# Side-chain choices in a minibinder against CheY

The target was a cyanobacterial CheY, a member of the response regulator family of signalling proteins. The site was a surface of helices, strands and loops bearing aromatic, aliphatic and charged side chains. All structures and binding effects described here were computed, and none was measured.

Target sequence: MANILVVDDSSLYLELARQALVDHGHQVELANNGQEALQSVANKKPDLILLDIVMPEMNGYDVLRSLKKSAENATIPVILCSTKGEDFDKYWGLKQGANAYLTKPYEPTELLLLVQEQLTAARNS

Starting sequence of the 89-residue minibinder: GPNDTPAVRAAKKRIFALFKEIKPYLAKIAKLVKKSPAGAQRTFDQAGDAITELHELWDRADPSELADIAPKIKKVLKRIMELDAKIQQ

Co-folded model of the target and the binder:
Amino acid sequence: MANILVVDDSSLYLELARQALVDHGHQVELANNGQEALQSVANKKPDLILLDIVMPEMNGYDVLRSLKKSAENATIPVILCSTKGEDFDKYWGLKQGANAYLTKPYEPTELLLLVQEQLTAARNS
Amino acid sequence: GPNDTPAVRAAKKRIFALFKEIKPYLAKIAKLVKKSPAGAQRTFDQAGDAITELHELWDRADPSELADIAPKIKKVLKRIMELDAKIQQ
Repeated sequence: MANILVVDDSSLYLELARQALVDHGHQVELANNGQEALQSVANKKPDLILLDIVMPEMNGYDVLRSLKKSAENATIPVILCSTKGEDFDKYWGLKQGANAYLTKPYEPTELLLLVQEQLTAARNS
Repeated sequence: GPNDTPAVRAAKKRIFALFKEIKPYLAKIAKLVKKSPAGAQRTFDQAGDAITELHELWDRADPSELADIAPKIKKVLKRIMELDAKIQQ
């Protein structure tokens, strides 16, 4: 079981992700913007971050960049999330240091599989 | 298009400015990729902020808002991927 931070400016996707993850036995923190996300990480380091890209002011790439500047936080696995899932979108997300990419809309089982994969990878590294 | 909102017009203006910023980097990478892969990598890294902003504008837009310039955007994004692949090989 893991502590997962979900970052999304959509209350719909926050609740969707929270419900799926809690139902699978994870503890979940929510942030509805990039600044809240970084404060949440500073307060309690999560085991994984589900991070929406398109958010006002501080977008998901800004958050990812900030995480990578800290040696402690740079190792937190990040799954990027977006409505755009073309080859470049996934390529660029991974190039910027994300560990996986999840395209909206997604099924709860798809989210859970990616989360388990990234938690397993982080523990074995 | 002629019915673009002010926000869409501003985004298109910025996208074309980003094309002008990115194009010289891509040309330099193409010249360096075989003879100086490390130099090509540094040049790619220097373009990173502009590439990220281009992608953010593309990702933020509704599909219809940028439809008239989407082929140009996709062509630039594809070229970026192609050059990065050449740097890595």

Each design was compared with its parent sequence, the best variant up to that point. Mutations were always in the binder and were carried forward only where stated.

## 1. Design G48A

G48, in helix 2 of the binder, only grazed target W92. Its mutation to alanine was predicted to be tolerated. The added methyl group rested against W92, apparently contributing too little to matter.

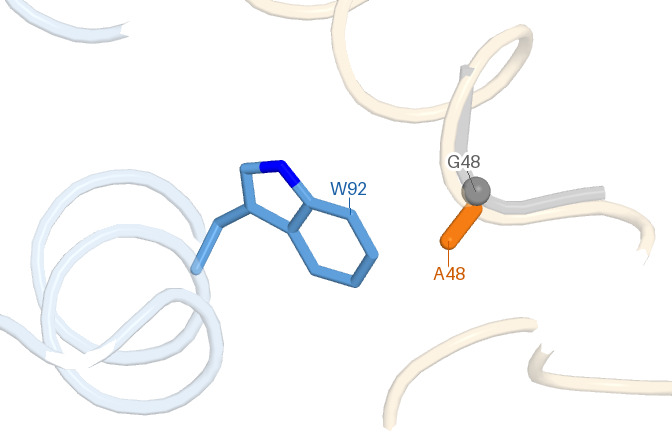
G48A beside target W92, with the old residue in gray, the new one in orange and the target in blue. The close-ups each come from a single predicted structure, whose polar contacts are dashed; the description keeps to bonds found in a majority of the models.

## 2. Design Q41D

Aspartate replaced Q41, a helix 2 residue in marginal contact with target K95. Predicted affinity was essentially unchanged. D41 made no lasting contact with the target, despite the nearby positive charge.

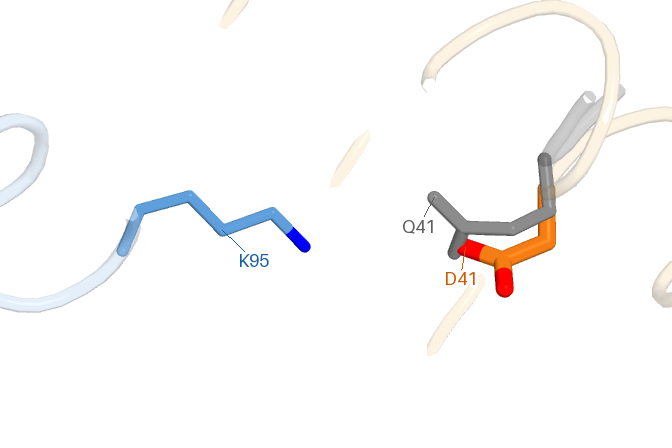
Q41D with target K95.

## 3. Design D84K

In helix 3, D84 formed a salt bridge with target K95 and both touched and hydrogen-bonded to target Y91. With lysine here, predicted binding was far weaker. The binder could no longer be placed reliably, plausibly because an attraction to K95 had become a repulsion.

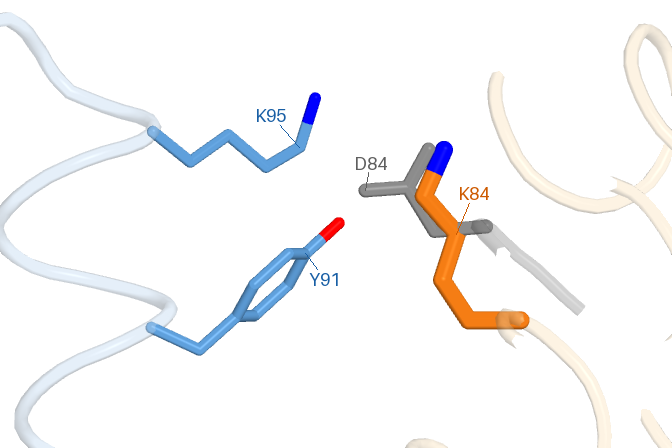
D84K with target Y91 and K95.

## 4. Design A61K

A61, in the loop after helix 2, made a backbone hydrogen bond with target K84. Substituting lysine was predicted to be severely damaging, and no dependable binding geometry emerged. Repulsion from K84 or a disturbed loop might have been responsible, but the contacts did not establish a cause.

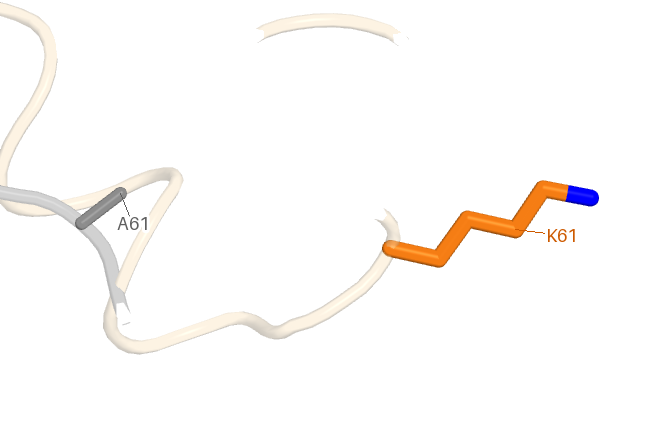
A61K, with the variant superimposed on the pose of its parent.

## 5. Design E56M

E56, in helix 2, hydrogen-bonded to target N59 and leaned on target Y61, with its carboxylate near target D62. Predicted affinity increased when methionine took its place. M56 lay against target I53, V54, N59 and Y61. Relief of repulsion from D62 was a likely reason, while the value of the added packing was less certain. E56M was carried forward.

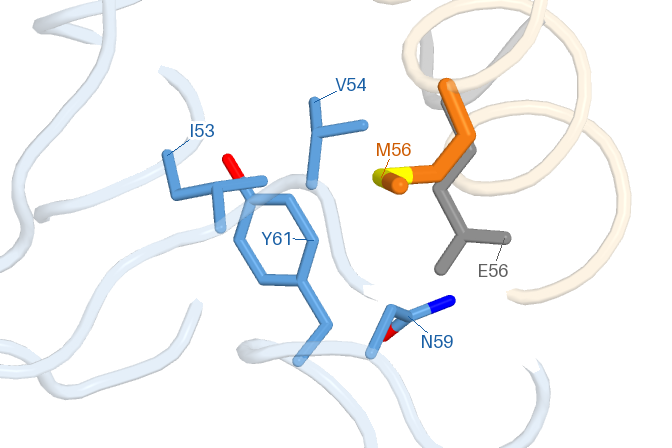
E56M among target I53, V54, N59 and Y61.

## 6. Design L77F

L77, which rested on target F88 from helix 3, became phenylalanine. This design was predicted to bind far better and became the parent sequence. F77 had the same partner, but an aromatic ring probably fitted against F88 more fully. Elsewhere, binder W58 gained contact with target K84 and a hydrogen bond to target D89, and the starting design's salt bridge between binder K74 and target E86 reappeared. The mutation may therefore have helped seat neighbouring parts of the interface.

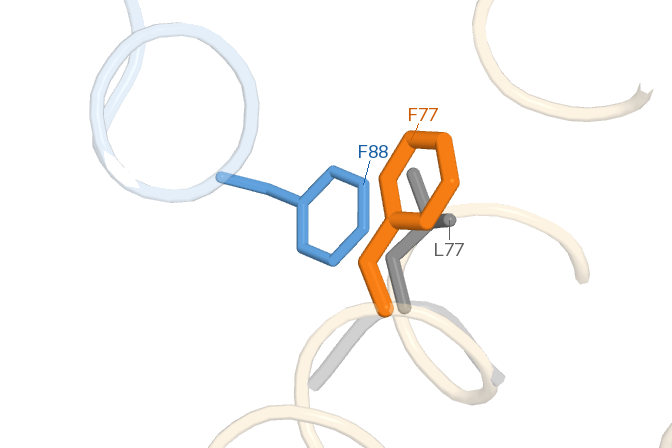
L77F beside target F88.

## 7. Design M56F/K74R

Phenylalanine replaced M56, which touched target I53, V54, N59 and Y61, while arginine replaced K74, the helix 3 partner of target E86. The pair was predicted to be advantageous, and both mutations were kept. F56 contacted only V54 and N59, R74 preserved the salt bridge, and binder D59 no longer sat close to the like charge of target D89. Easing that repulsion may have helped, but neither mutation could be credited alone.

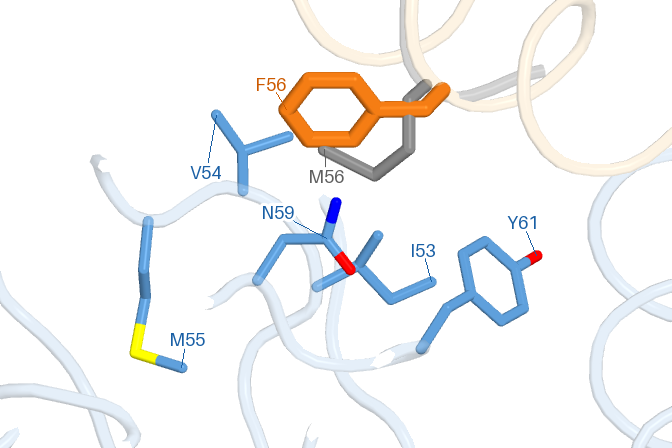
M56F with target I53, V54, M55, N59 and Y61.

## 8. Design D59Y

D59, in helix 2, touched target V54 and K84, with a hydrogen bond to target S82 and a backbone hydrogen bond to K84. Tyrosine here was predicted to destabilize the complex greatly. Y59 contacted target I53, V54, S82 and K84 and still bonded to S82, but its backbone bond to K84 disappeared, as did that of binder W58. Binder F56 lost target V54, and binder T52 shifted its packing from target Y61 to W92. The bulky ring probably displaced its neighbours.

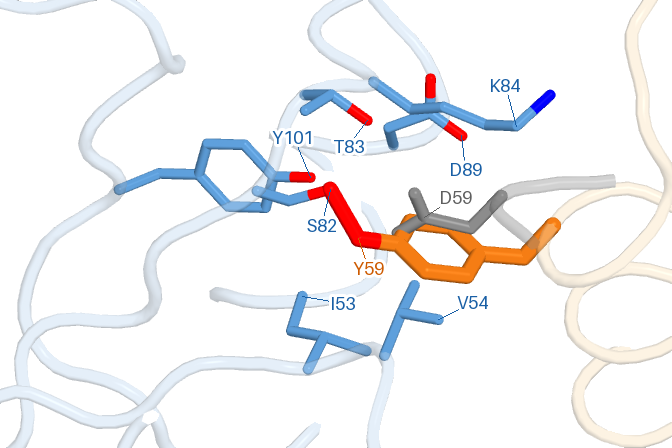
D59Y with nearby target residues, including I53, V54, S82 and K84.

## 9. Design D49K/D84E

D49, in helix 2, brushed target R65 and became lysine, while D84, the partner of target Y91 and K95, became glutamate. Predicted affinity decreased. K49 found no stable partner, and E84 touched both Y91 and K95, keeping the salt bridge but losing the hydrogen bond to Y91. The longer acid may have fitted poorly, although a new positive charge near R65 could also have contributed.

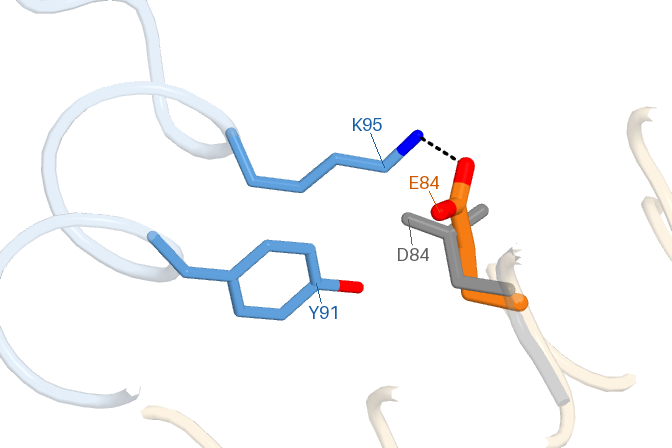
D84E with target Y91 and K95.

## 10. Design T52I/W58N

Two helix 2 residues changed together. T52 had touched target Y61 and hydrogen-bonded to target W92, while W58 had made a hydrogen bond to target D89 and a backbone bond to target K84. With isoleucine and asparagine in their respective places, the design was predicted to bind far worse.

I52 touched W92 without a hydrogen bond, and N58 scarcely reached K84. Binder F44 lost target W92 and K95, binder H55 lost its hydrogen bond to Y61, and binder D59 again approached D89. The lost polar contacts probably mattered, but the effects of the two mutations could not be separated.

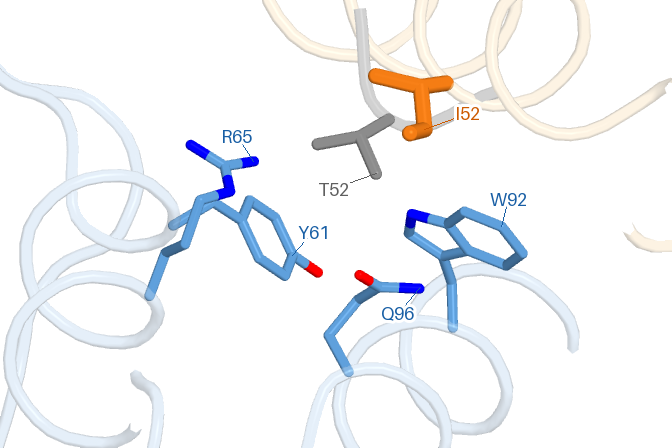
T52I among target Y61, R65, W92 and Q96.

## 11. Design G48R

G48, still at the fringe of target W92, was mutated to arginine. Predicted binding stayed about the same. R48 lay against target W92 and Q96 and hydrogen-bonded to Q96. The cost of ordering and desolvating a long, charged side chain may have offset these contacts.

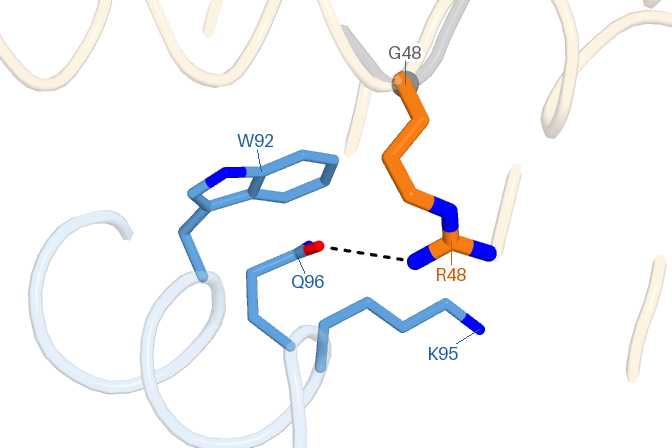
G48R with target W92, K95 and Q96.

## 12. Design F77L

F77, lying against target F88, was returned to leucine. Predicted affinity decreased sharply. L77 still touched F88, but the hydrogen bond from binder W58 to target D89 vanished. This mirrored design 6 and suggested that the ring supported contacts beyond its own.

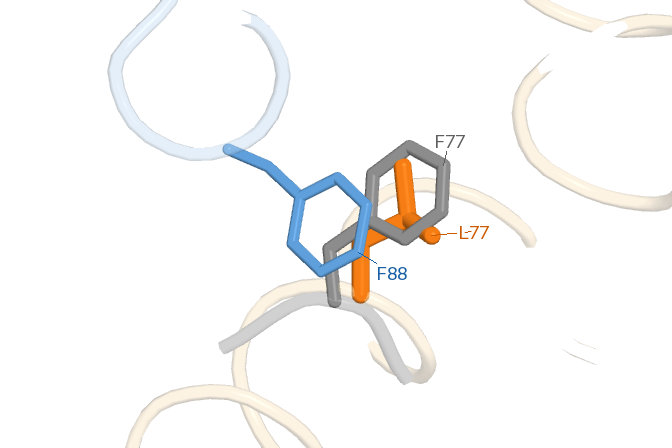
F77L beside target F88.

## 13. Design D59L

Leucine replaced D59, which touched target V54 and K84 and had hydrogen bonds to target S82 and K84. Predicted binding was stronger, and D59L entered the parent sequence. L59 gave up those bonds and nestled against target I53, S82, K84 and D89. A medium-sized nonpolar residue probably avoided both the cost of burying a charge and the crowding inferred for tyrosine.

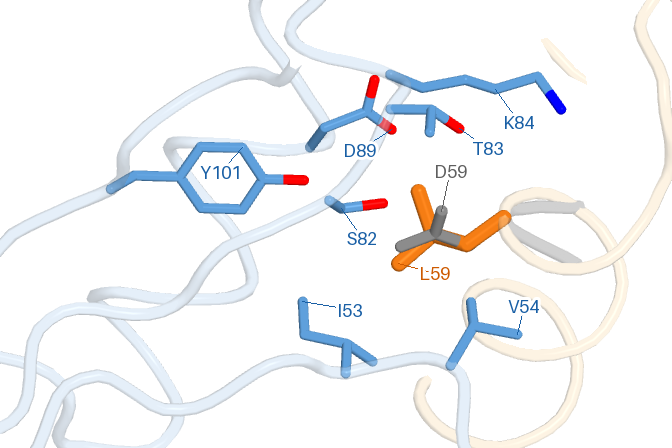
D59L with nearby target residues, including I53, S82, K84 and D89.

## 14. Design L59I

L59, in contact with target I53, S82, K84 and D89, became its isomer isoleucine. The exchange was predicted to be tolerated, without a gain, so leucine stayed. I59 touched target I53, V54 and K84, suggesting that size and nonpolar character mattered more than branching.

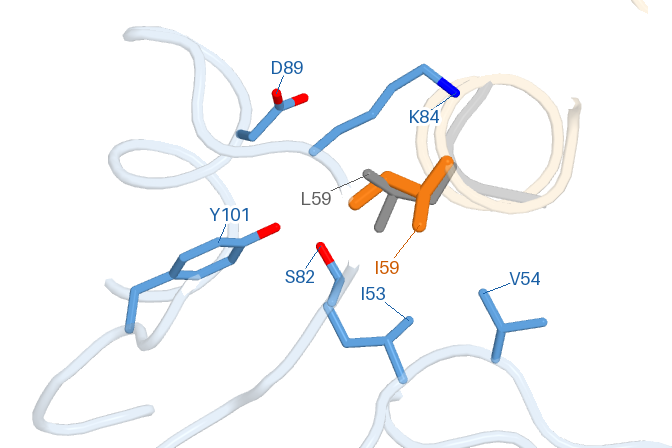
L59I among target I53, V54, S82, K84, D89 and Y101.

## 15. Design R60S

R60, at the end of helix 2, leaned on target V54. Shortening it to serine made little difference to predicted affinity. S60 hardly reached V54, so the arginine contact was probably dispensable.

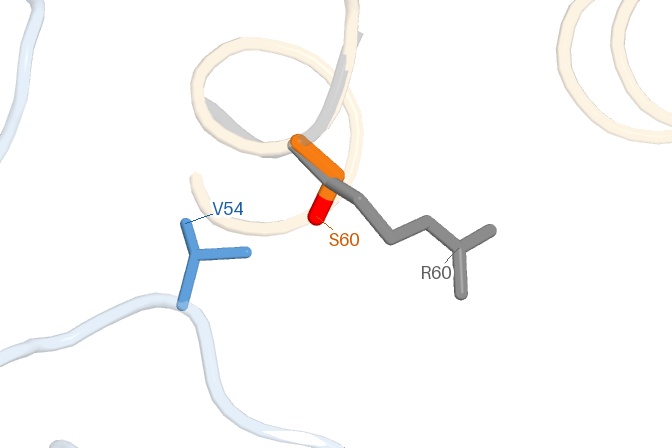
R60S beside target V54.

## 16. Design F44L/I51L

In helix 2, F44 touched target W92 and K95, and I51 also touched W92. With leucine at both positions, the design was predicted to bind about as well as its parent. L51 retained W92, L44 only skimmed target Y91 and K95, and binder I80 gained contact with Y91. That gain may have compensated for the missing ring.

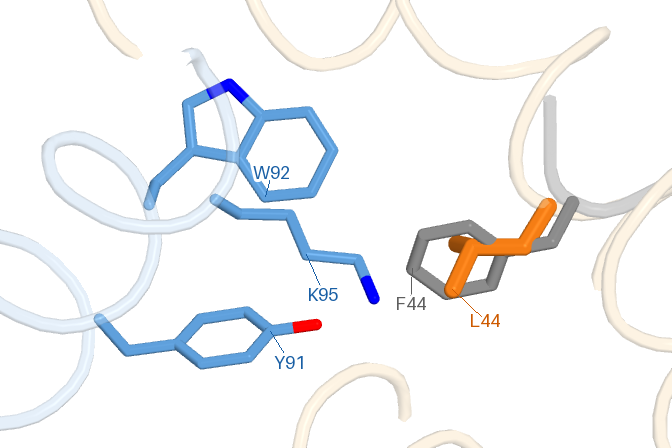
F44L with target Y91, W92 and K95.

## 17. Design F56T

F56, resting on target V54 and N59, became threonine. Predicted binding was comparable to that of the parent sequence, although T56 made only glancing contact with target N59 and Y61. This suggested that removing the original negative charge had mattered more than adding hydrophobic bulk.

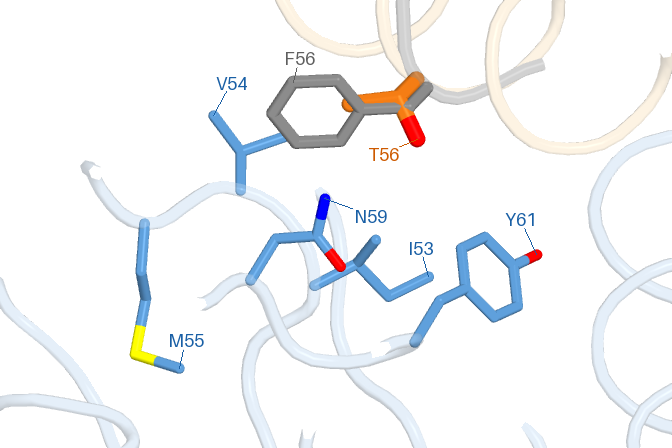
F56T with target I53, V54, M55, N59 and Y61.

## The final design and the preferences of the site

The best sequence was design 13, which carried E56F/D59L/K74R/L77F relative to the start. It was predicted to bind far better than the starting design, and its interface was modelled with confidence.

Final sequence: GPNDTPAVRAAKKRIFALFKEIKPYLAKIAKLVKKSPAGAQRTFDQAGDAITELHFLWLRADPSELADIAPKIRKVFKRIMELDAKIQQ

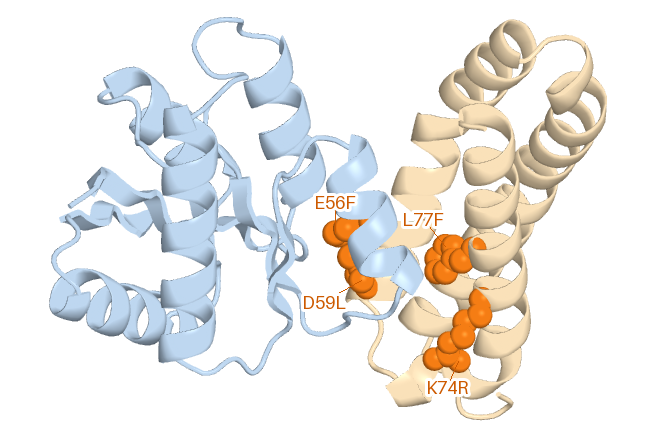
The final complex, with the target in pale blue, the binder in pale orange and the side chains that differ from the start as orange spheres.

The predictions favored a binder that covered the target's aromatic residues and paired with the charges around them. On helix 3, the clearest preferences were phenylalanine over leucine at 77, against target F88, and aspartate at 84, beside target Y91 and K95. A basic residue at 74 paired with target E86. On helix 2, the predictions favored a medium-sized aliphatic residue at 59 and an uncharged one at 56.

Binder T52 and W58 supplied hydrogen bonds that appeared worth keeping, although they were only tested together. Binder H55, I80 and M81 all contacted target F88 but were never varied. Positions 41, 44, 48, 51 and 60 accepted the substitutions tried. The predictions argued against lysine at 61 or 84, tyrosine at 59, and the pairs D49K/D84E and T52I/W58N.